# Minibinder design against a bacterial FadR/GntR family transcriptional regulator

Target, a FadR/GntR family transcriptional regulator: MPLSAQQLAAQKNLSYVLAEKLAQRILKGEYEPGTILPGEIELGEQFGVSRTAVREAVKTLTAKGMVLPRPRIGTRVMPQSNWNFLDQELLTWWMTEENFHQVIAPPPPPPPPPPPPPPPPPP

Starting minibinder: SRRRRRRRQMRRFLRRPIRILRYMLRRSRAGSADNRALRRNLRKHIRIYRSLLAELKAADAADDDDDDD

Modelled complex:
Amino acid sequence: MPLSAQQLAAQKNLSYVLAEKLAQRILKGEYEPGTILPGEIELGEQFGVSRTAVREAVKTLTAKGMVLPRPRIGTRVMPQSNWNFLDQELLTWWMTEENFHQVIAPPPPPPPPPPPPPPPPPP
Amino acid sequence: SRRRRRRRQMRRFLRRPIRILRYMLRRSRAGSADNRALRRNLRKHIRIYRSLLAELKAADAADDDDDDD
């Protein structure tokens, strides 16, 4: 029997929340590149979510290049050189963590203006 | 003008990722001795975003020529 629309939305919300929390741990260095994340059972227990929500969160981070699941070994945290920076959610998460640290630092210079459009090619 | 407005909105959307990635490049130079692979990945993605932005600008130029119709 398929899940209801409300149940699907709730499952997606839980997996989004877990994916963001795991990404924050990676960004803060709590999970270092090259290490293995806690397993699905342990993550489910830590965050109070089902193993299905954990699997969906890991799939999300895998699509962003932040982790690599390996059978029998576990899910490896990948370095930022592997991350997919076309993913707007990843960029938002990266900037949110950076802005948190910048709250303590001196104010940055004004943001640069958008670059001017390049000149049109000659006809 | 509906197509031109949609392209203008998309150009604004693409500028944010470029700003973020350029910031990451500046930070990587200041903060680390071994950032070569990261910088390659950042430059690769900046090139993709810039190529998309150039295509949108070329489409706007083509629409300006078509406005005479």
């Amino acid at each position: 029997m398929p899940l209801s629309a409300q149940q699907l939305a709730a499952q997606k919300n839980l997996s989004y929340v877990l994916a963001e929390k795991l990404a924050q741990r990676i960004l803060k260095g709590e999970y270092e590149p090259g290490t293995i994340l806690p397993g699905e059972i342990e993550l489910g227990e830590q965050f109070g979510v089902s193993r299905t929500a954990v699997r969906e969160a890991v799939k999300t981070l895998t699509a962003k290049g932040m982790v690599l699941p390996r059978p029998r070994i576990g899910t490896r945290v990948m370095p930022q050189s592997n991350w997919n920076f076309l993913d707007q959610e990843l960029l938002t998460w990266w900037m949110t963590e950076e802005n948190f640290h910048q709250v303590i630092a001196p104010p940055p210079p004004p943001p640069p203006p958008p670059p001017p459009p390049p000149p049109p090619p000659p006809p | 003008s509906r197509r031109r407005r949609r392209r203008r909105q998309m150009r604004r959307f693409l500028r944010r990722p470029i700003r973020i990635l350029r910031y990451m490049l500046r930070r990587s130079r200041a903060g680390s001795a071994d950032n070569r692979a990261l910088r390659r990945n950042l430059r690769k993605h900046i090139r993709i975003y810039r190529s998309l932005l150039a295509e949108l600008k070329a489409a706007d130029a083509a629409d300006d020529d078509d406005d005479d119709d």

None of these binders has been made or tested; all structures and binding effects are computed predictions.

## M24S and I48W

The starting design serves as the template, the best design so far, and cannot be placed reliably on the target. This mutant carries M24S in binder helix 1 and I48W in helix 2. Predicted affinity decreases, and both edits are dropped. Its placement is also uncertain, so contacts cannot explain the loss.

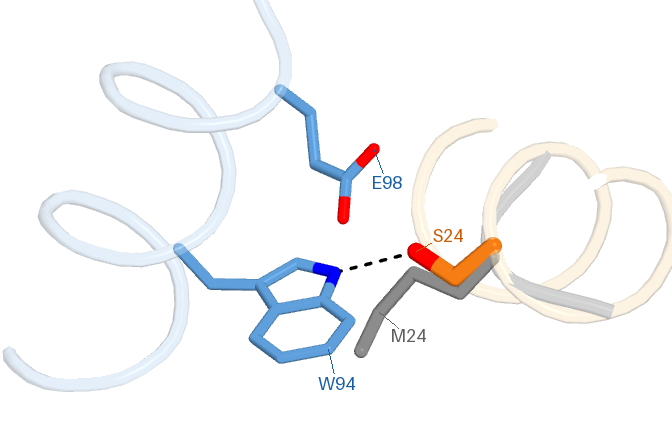
M24S near target W94 and E98, with the old side chain in gray, the new one in orange and target residues in blue. Throughout, dashed lines are the polar contacts of just the one model drawn; the text follows the consensus of the predictions, so the two can differ.

## L38M and L42I

Two helix 2 leucines, with no established target partners, become methionine and isoleucine. The mutant is predicted to bind worse, and the template stays. Both edits preserve hydrophobic character, but without a dependable model of the complex the cause is unknown.

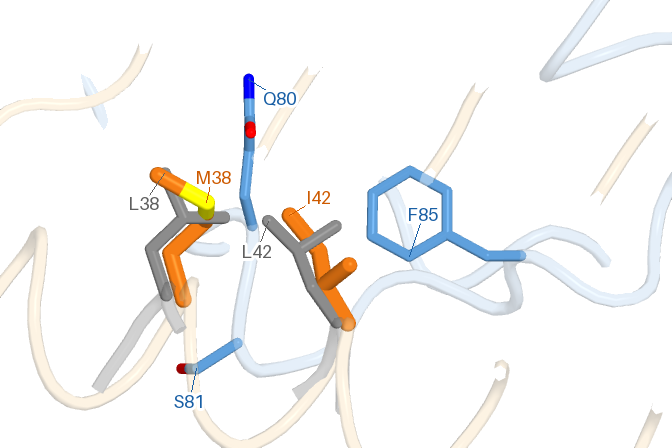
L38M and L42I with target Q80, S81 and F85.

## Y23I and H45W

Y23I removes an aromatic ring from helix 1, while H45W puts a larger one on helix 2. Neither old residue has assignable contacts. The result is expected to be a weaker binder and is set aside. Its binding mode is unresolved and offers no explanation.

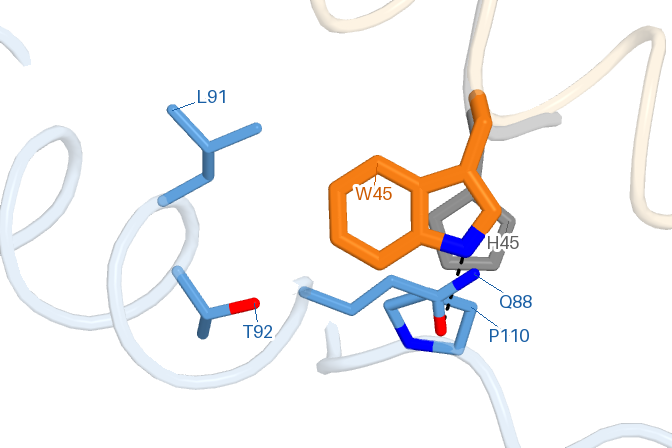
H45W with target Q88, L91, T92 and P110.

## Y23A and R27P

In helix 1, where contacts are still undefined, Y23 shrinks to alanine and R27 becomes proline. Predicted affinity falls, so neither edit is kept. No reliable complex emerges, though proline may disturb the helix, and both mutants that replace Y23 have lost ground.

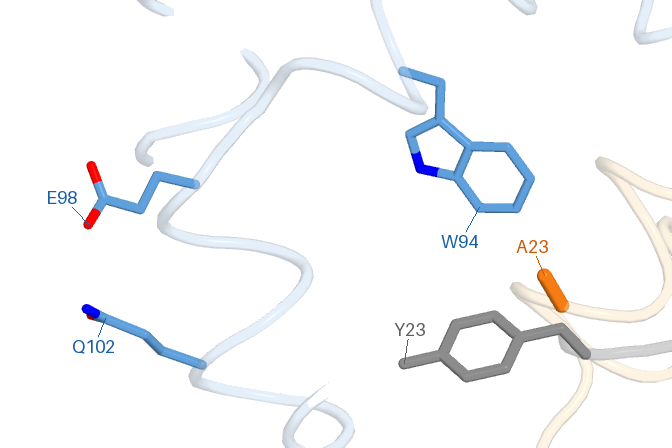
Y23A with target W94, E98 and Q102.

## R16Y

R16Y replaces a helix 1 arginine, whose partners are unknown, with a neutral aromatic residue. This mutant is predicted to bind better and becomes the template. The binder now takes a defined position, with its Y16 just grazing target F100. So light a contact hardly explains the gain; removing a charge from an arginine-rich helix may matter more than adding the ring.

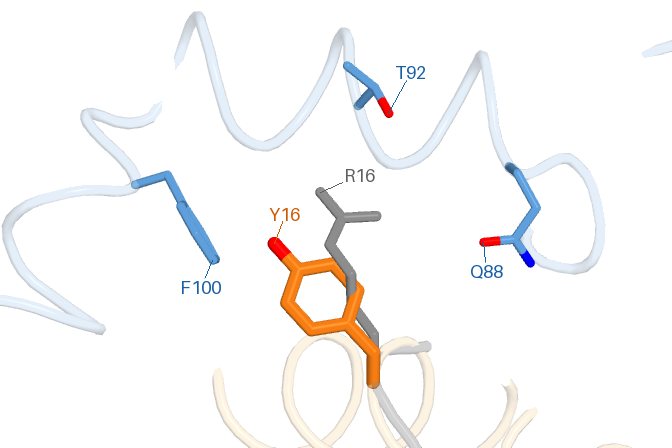
R16Y with target Q88, T92 and F100.

## R5W

Binder R5, near the start of helix 1 and without a lasting target contact, becomes tryptophan. Predicted affinity is essentially unchanged, and the template is retained. W5 only brushes target P111, probably burying too little surface in this setting to help.

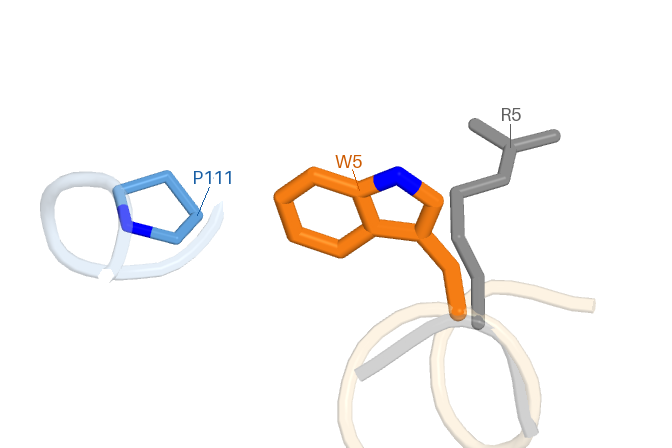
R5W beside target P111.

## R27K and A37V

R27K alters a helix 1 residue that forms a salt bridge with target E98, and A37V enlarges a helix 2 residue that lightly touches target S81. Predicted affinity decreases sharply, and the pair is rejected. The binder loses its defined placement. Lysine preserves the charge, so the branched valine, a poorer helix former, is a plausible cause, but the edits are not separated here.

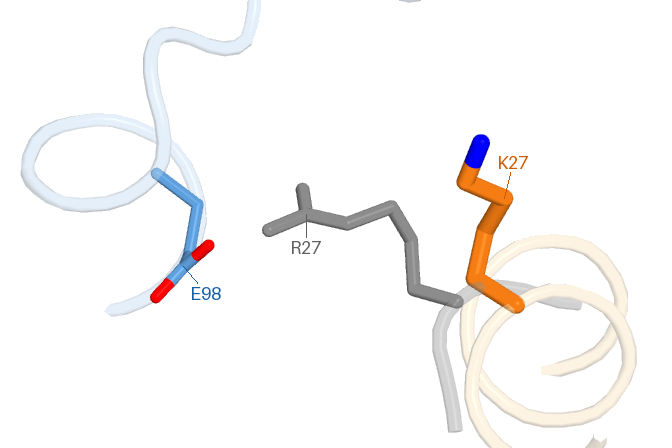
R27K beside target E98.

## L21Y and A37K

Binder L21, which rests against target F85, becomes tyrosine, and binder A37, at the edge of target S81, becomes lysine. This is expected to be a much weaker binder, so the template stands. The complex can no longer be modelled with confidence. Either larger side chain could crowd the interface, and tyrosine may also bring a hydroxyl into a nonpolar patch.

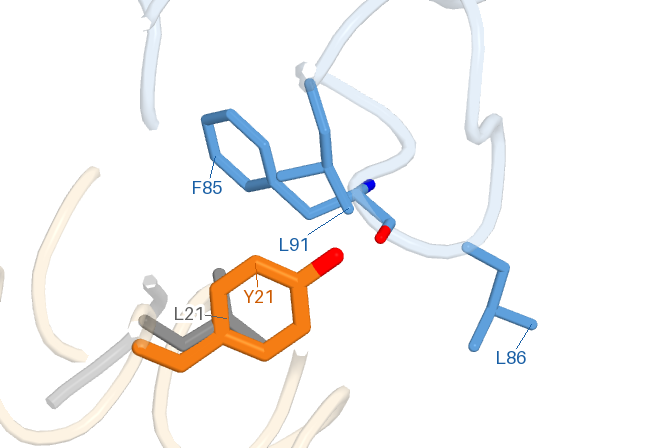
L21Y with target F85, L86 and L91.

## F13Q and Y16N

Two helix 1 aromatics become amides: F13, which lies against target Q88, and Y16, which grazes target F100. The mutant is predicted to bind about as well as the template and is not adopted. Neither Q13 nor N16 keeps a steady contact. Both rings appear dispensable at this stage, consistent with the earlier gain coming from the loss of R16.

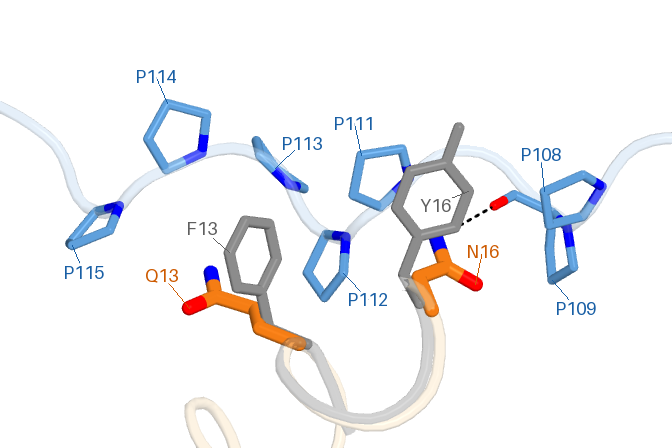
F13Q and Y16N with target prolines including P108, P111 and P115.

## Y16F and M24P

Y16F removes the hydroxyl from the binder residue near target F100, while M24P replaces a methionine nestled against target F85 and W94. A large drop in predicted affinity follows, and the edits are discarded. No clear binding mode survives. Proline is the likelier cause, since it would both remove a hydrophobic contact and interrupt the backbone hydrogen bonds of helix 1.

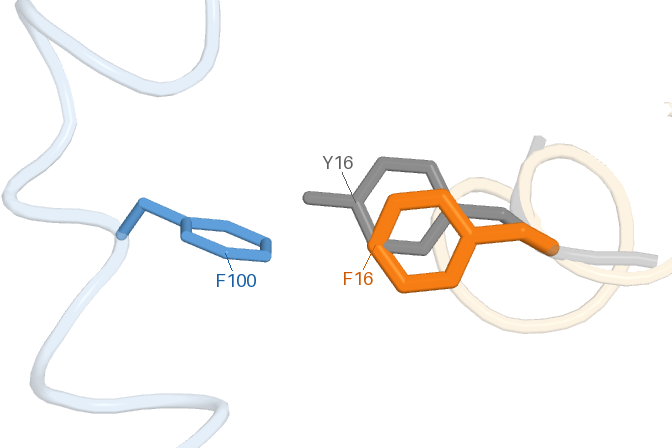
Y16F beside target F100.

## P17L and H45F

P17L changes a helix 1 proline that touches target L91. H45F changes a helix 2 histidine that sits against target N84, F85 and L86 and hydrogen bonds to the F85 backbone. The mutant is predicted to bind far worse and is not kept. Its position on the target becomes uncertain. Phenylalanine cannot supply the histidine's hydrogen bond, which may explain the loss, although P17L could contribute.

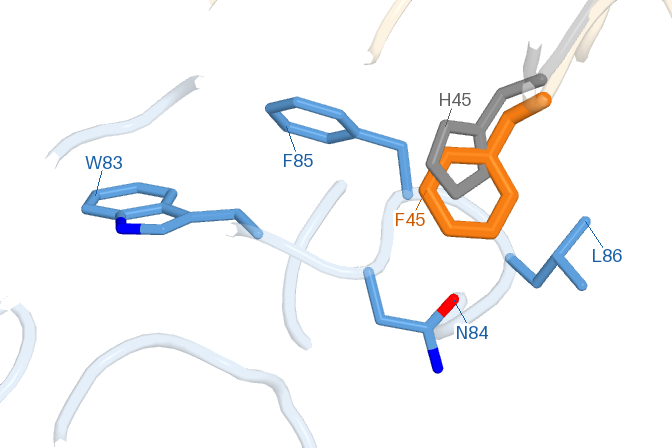
H45F with target W83, N84, F85 and L86.

## Y16F and H45G

Here Y16F, next to target F100, is paired with H45G, which deletes the side chain bonded to the target F85 backbone. Predicted affinity decreases steeply, leaving the template in place. The model gives no trustworthy new contacts. Glycine offers neither packing nor a side-chain hydrogen bond and tends to loosen helices, making it a stronger suspect than the mild Y16F.

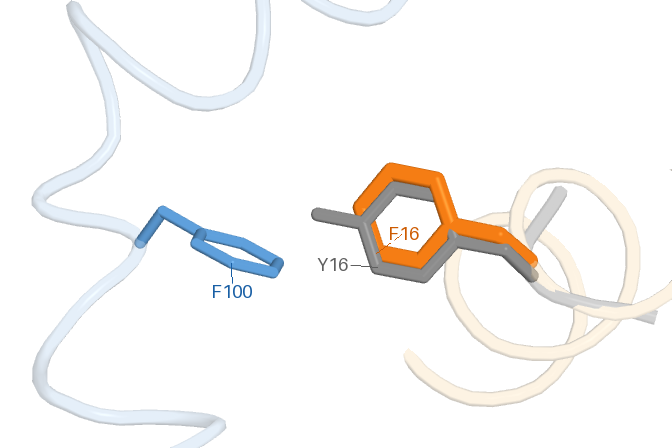
Y16F near target F100.

## L38K and N41S

On helix 2, L38K puts a charge where leucine meets target Q80. N41S shortens an asparagine that hydrogen bonds to the backbone of target Q80, S81 and W83. A much weaker binder is expected, and neither edit carries forward. The mutant has no settled placement. Serine probably cannot span the same backbone groups, and lysine may pack less well than leucine.

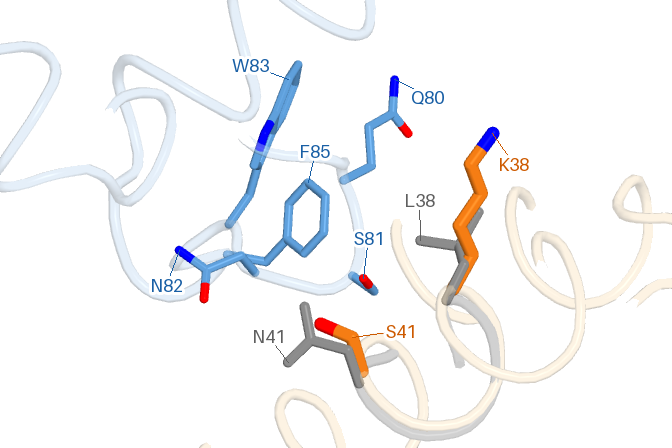
L38K and N41S with target Q80, S81, N82, W83 and F85.

## F13E and R19I

In helix 1, F13 lies against target Q88 and becomes glutamate, while R19 skims target I104 and becomes isoleucine. Predicted affinity increases, making this the new template. Neither new residue holds a steady target contact, so direct interactions do not explain the gain. Both edits reduce the binder's positive charge, which might ease repulsion along the helix.

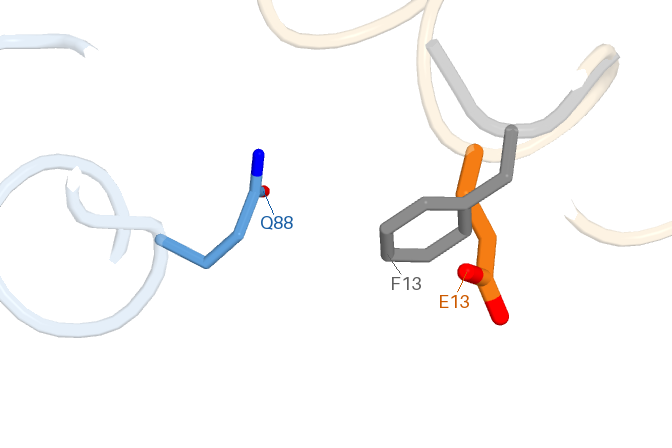
F13E beside target Q88.

## L21F and Y23H

L21F enlarges the binder leucine against target F85, and Y23H replaces the tyrosine that hydrogen bonds to target E98. The mutant is predicted to bind much worse and is dropped. It cannot be positioned reliably. Phenylalanine may be too bulky for the leucine's space, or histidine too short to reach E98.

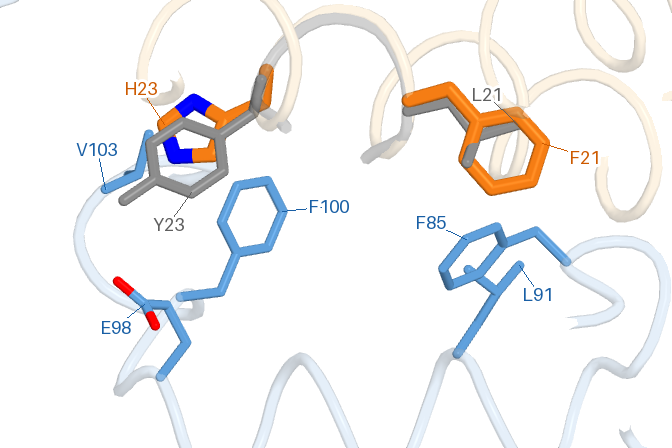
L21F and Y23H with target F85, L91, E98, F100 and V103.

## L21T and H45Q

Both old residues meet target F85: binder L21 through packing, and H45 through packing and a bond to its backbone. With threonine and glutamine in their respective places, predicted affinity falls greatly, and the template is unchanged. The binding mode is again unresolved. Threonine may leave a hydrophobic gap, while glutamine may fail to reproduce the histidine ring's geometry.

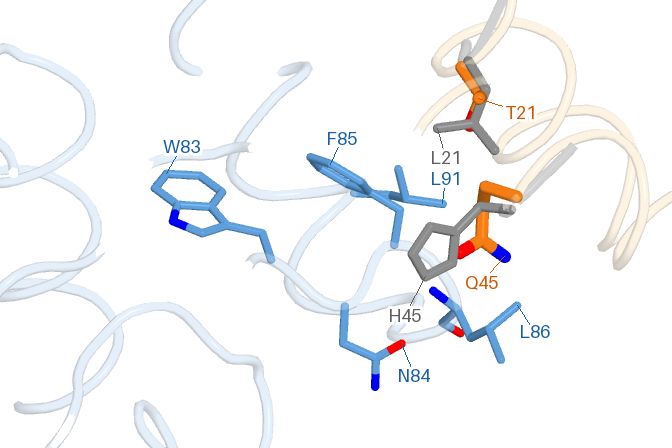
L21T and H45Q with target W83, N84, F85, L86 and L91.

## R12Y and P17N

R12Y changes a helix 1 residue with no persistent target contact, and P17N replaces the proline against target L91. The mutant is expected to be a stronger binder and takes over as the template. N17 retains the L91 contact and adds a hydrogen bond to target Q88, while Y12 finds no steady partner. Binder Y16 also gains packing against target P111 and P112. Removing the proline may let helix 1 sit more favorably, though the loss of another arginine could also help.

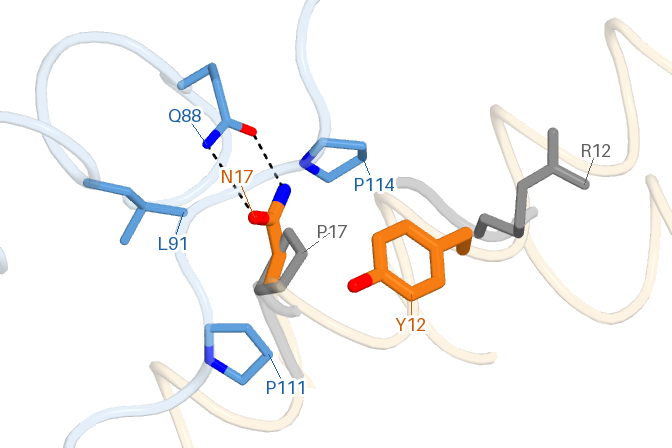
R12Y and P17N with target Q88, L91, P111 and P114.

## R5W and R27K

Two helix 1 edits return on the current template: R5W, where arginine has no steady partner, and R27K, at the salt bridge to target E98. The mutant is predicted to bind better, and both edits are kept. W5 lies along target P116 through P119 and hydrogen bonds to the backbone of P116 and P117. K27 preserves the salt bridge and packs against E98.

Aromatic rings stack well on prolines, so W5 plausibly contributes, although its effect is not isolated. R5W alone made no difference earlier, suggesting that it depends on the intervening edits or on K27. The tolerance of K27 here also points toward A37V in the earlier loss.

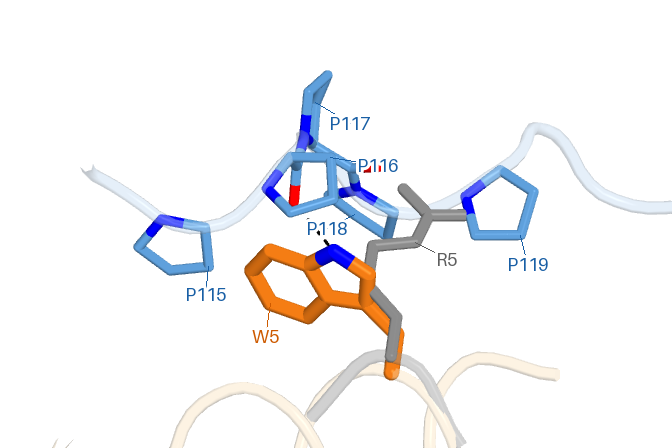
R5W with target P115 through P119.

## The final design

The best design overall carries R5W, R12Y, F13E, R16Y, P17N, R19I and R27K, all in helix 1. It is predicted to bind far better than the start, with a confidently modelled interface.

Final sequence: SRRRWRRRQMRYELRYNIIILRYMLRKSRAGSADNRALRRNLRKHIRIYRSLLAELKAADAADDDDDDD

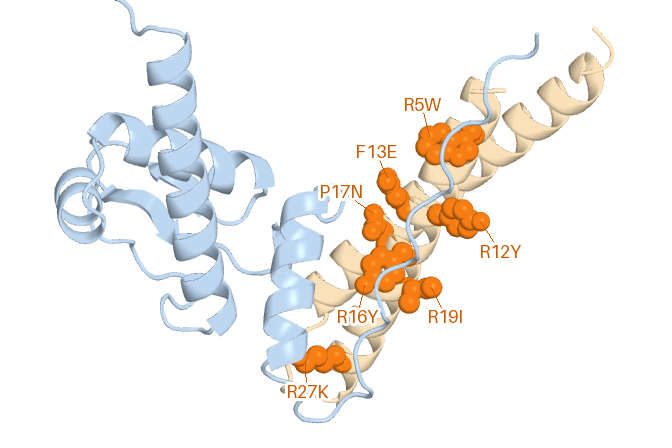
The final complex, with the target in pale blue, the binder in pale orange and side chains that differ from the start as orange spheres.

## What the target wants from a binder

The predictions favor a hydrophobic core around target F85, L86, W94 and M95, supplied by binder I20, L21, M24, L42, I48 and Y49. Beside it, binder L38 meets target Q80, and polar side chains engage the target backbone: N41 reaches Q80, S81 and W83, while H45 and Y49 reach F85.

Along helix 1, the models favor asparagine at 17 for target Q88 and L91, with tyrosine at 23 and a positive side chain at 27 for target E98. The target's proline-rich tail is met by binder aromatics W5, Y16 and Y23, assisted by Q9 and I19. Every predicted gain also replaces a helix 1 arginine, though that alone does not always help.

The predictions argue against prolines at binder positions 24 and 27, larger residues at 37, and replacing L21, Y23, M24, L38, N41 or H45. These warnings all come from paired edits, so the cost of each individual change remains an inference.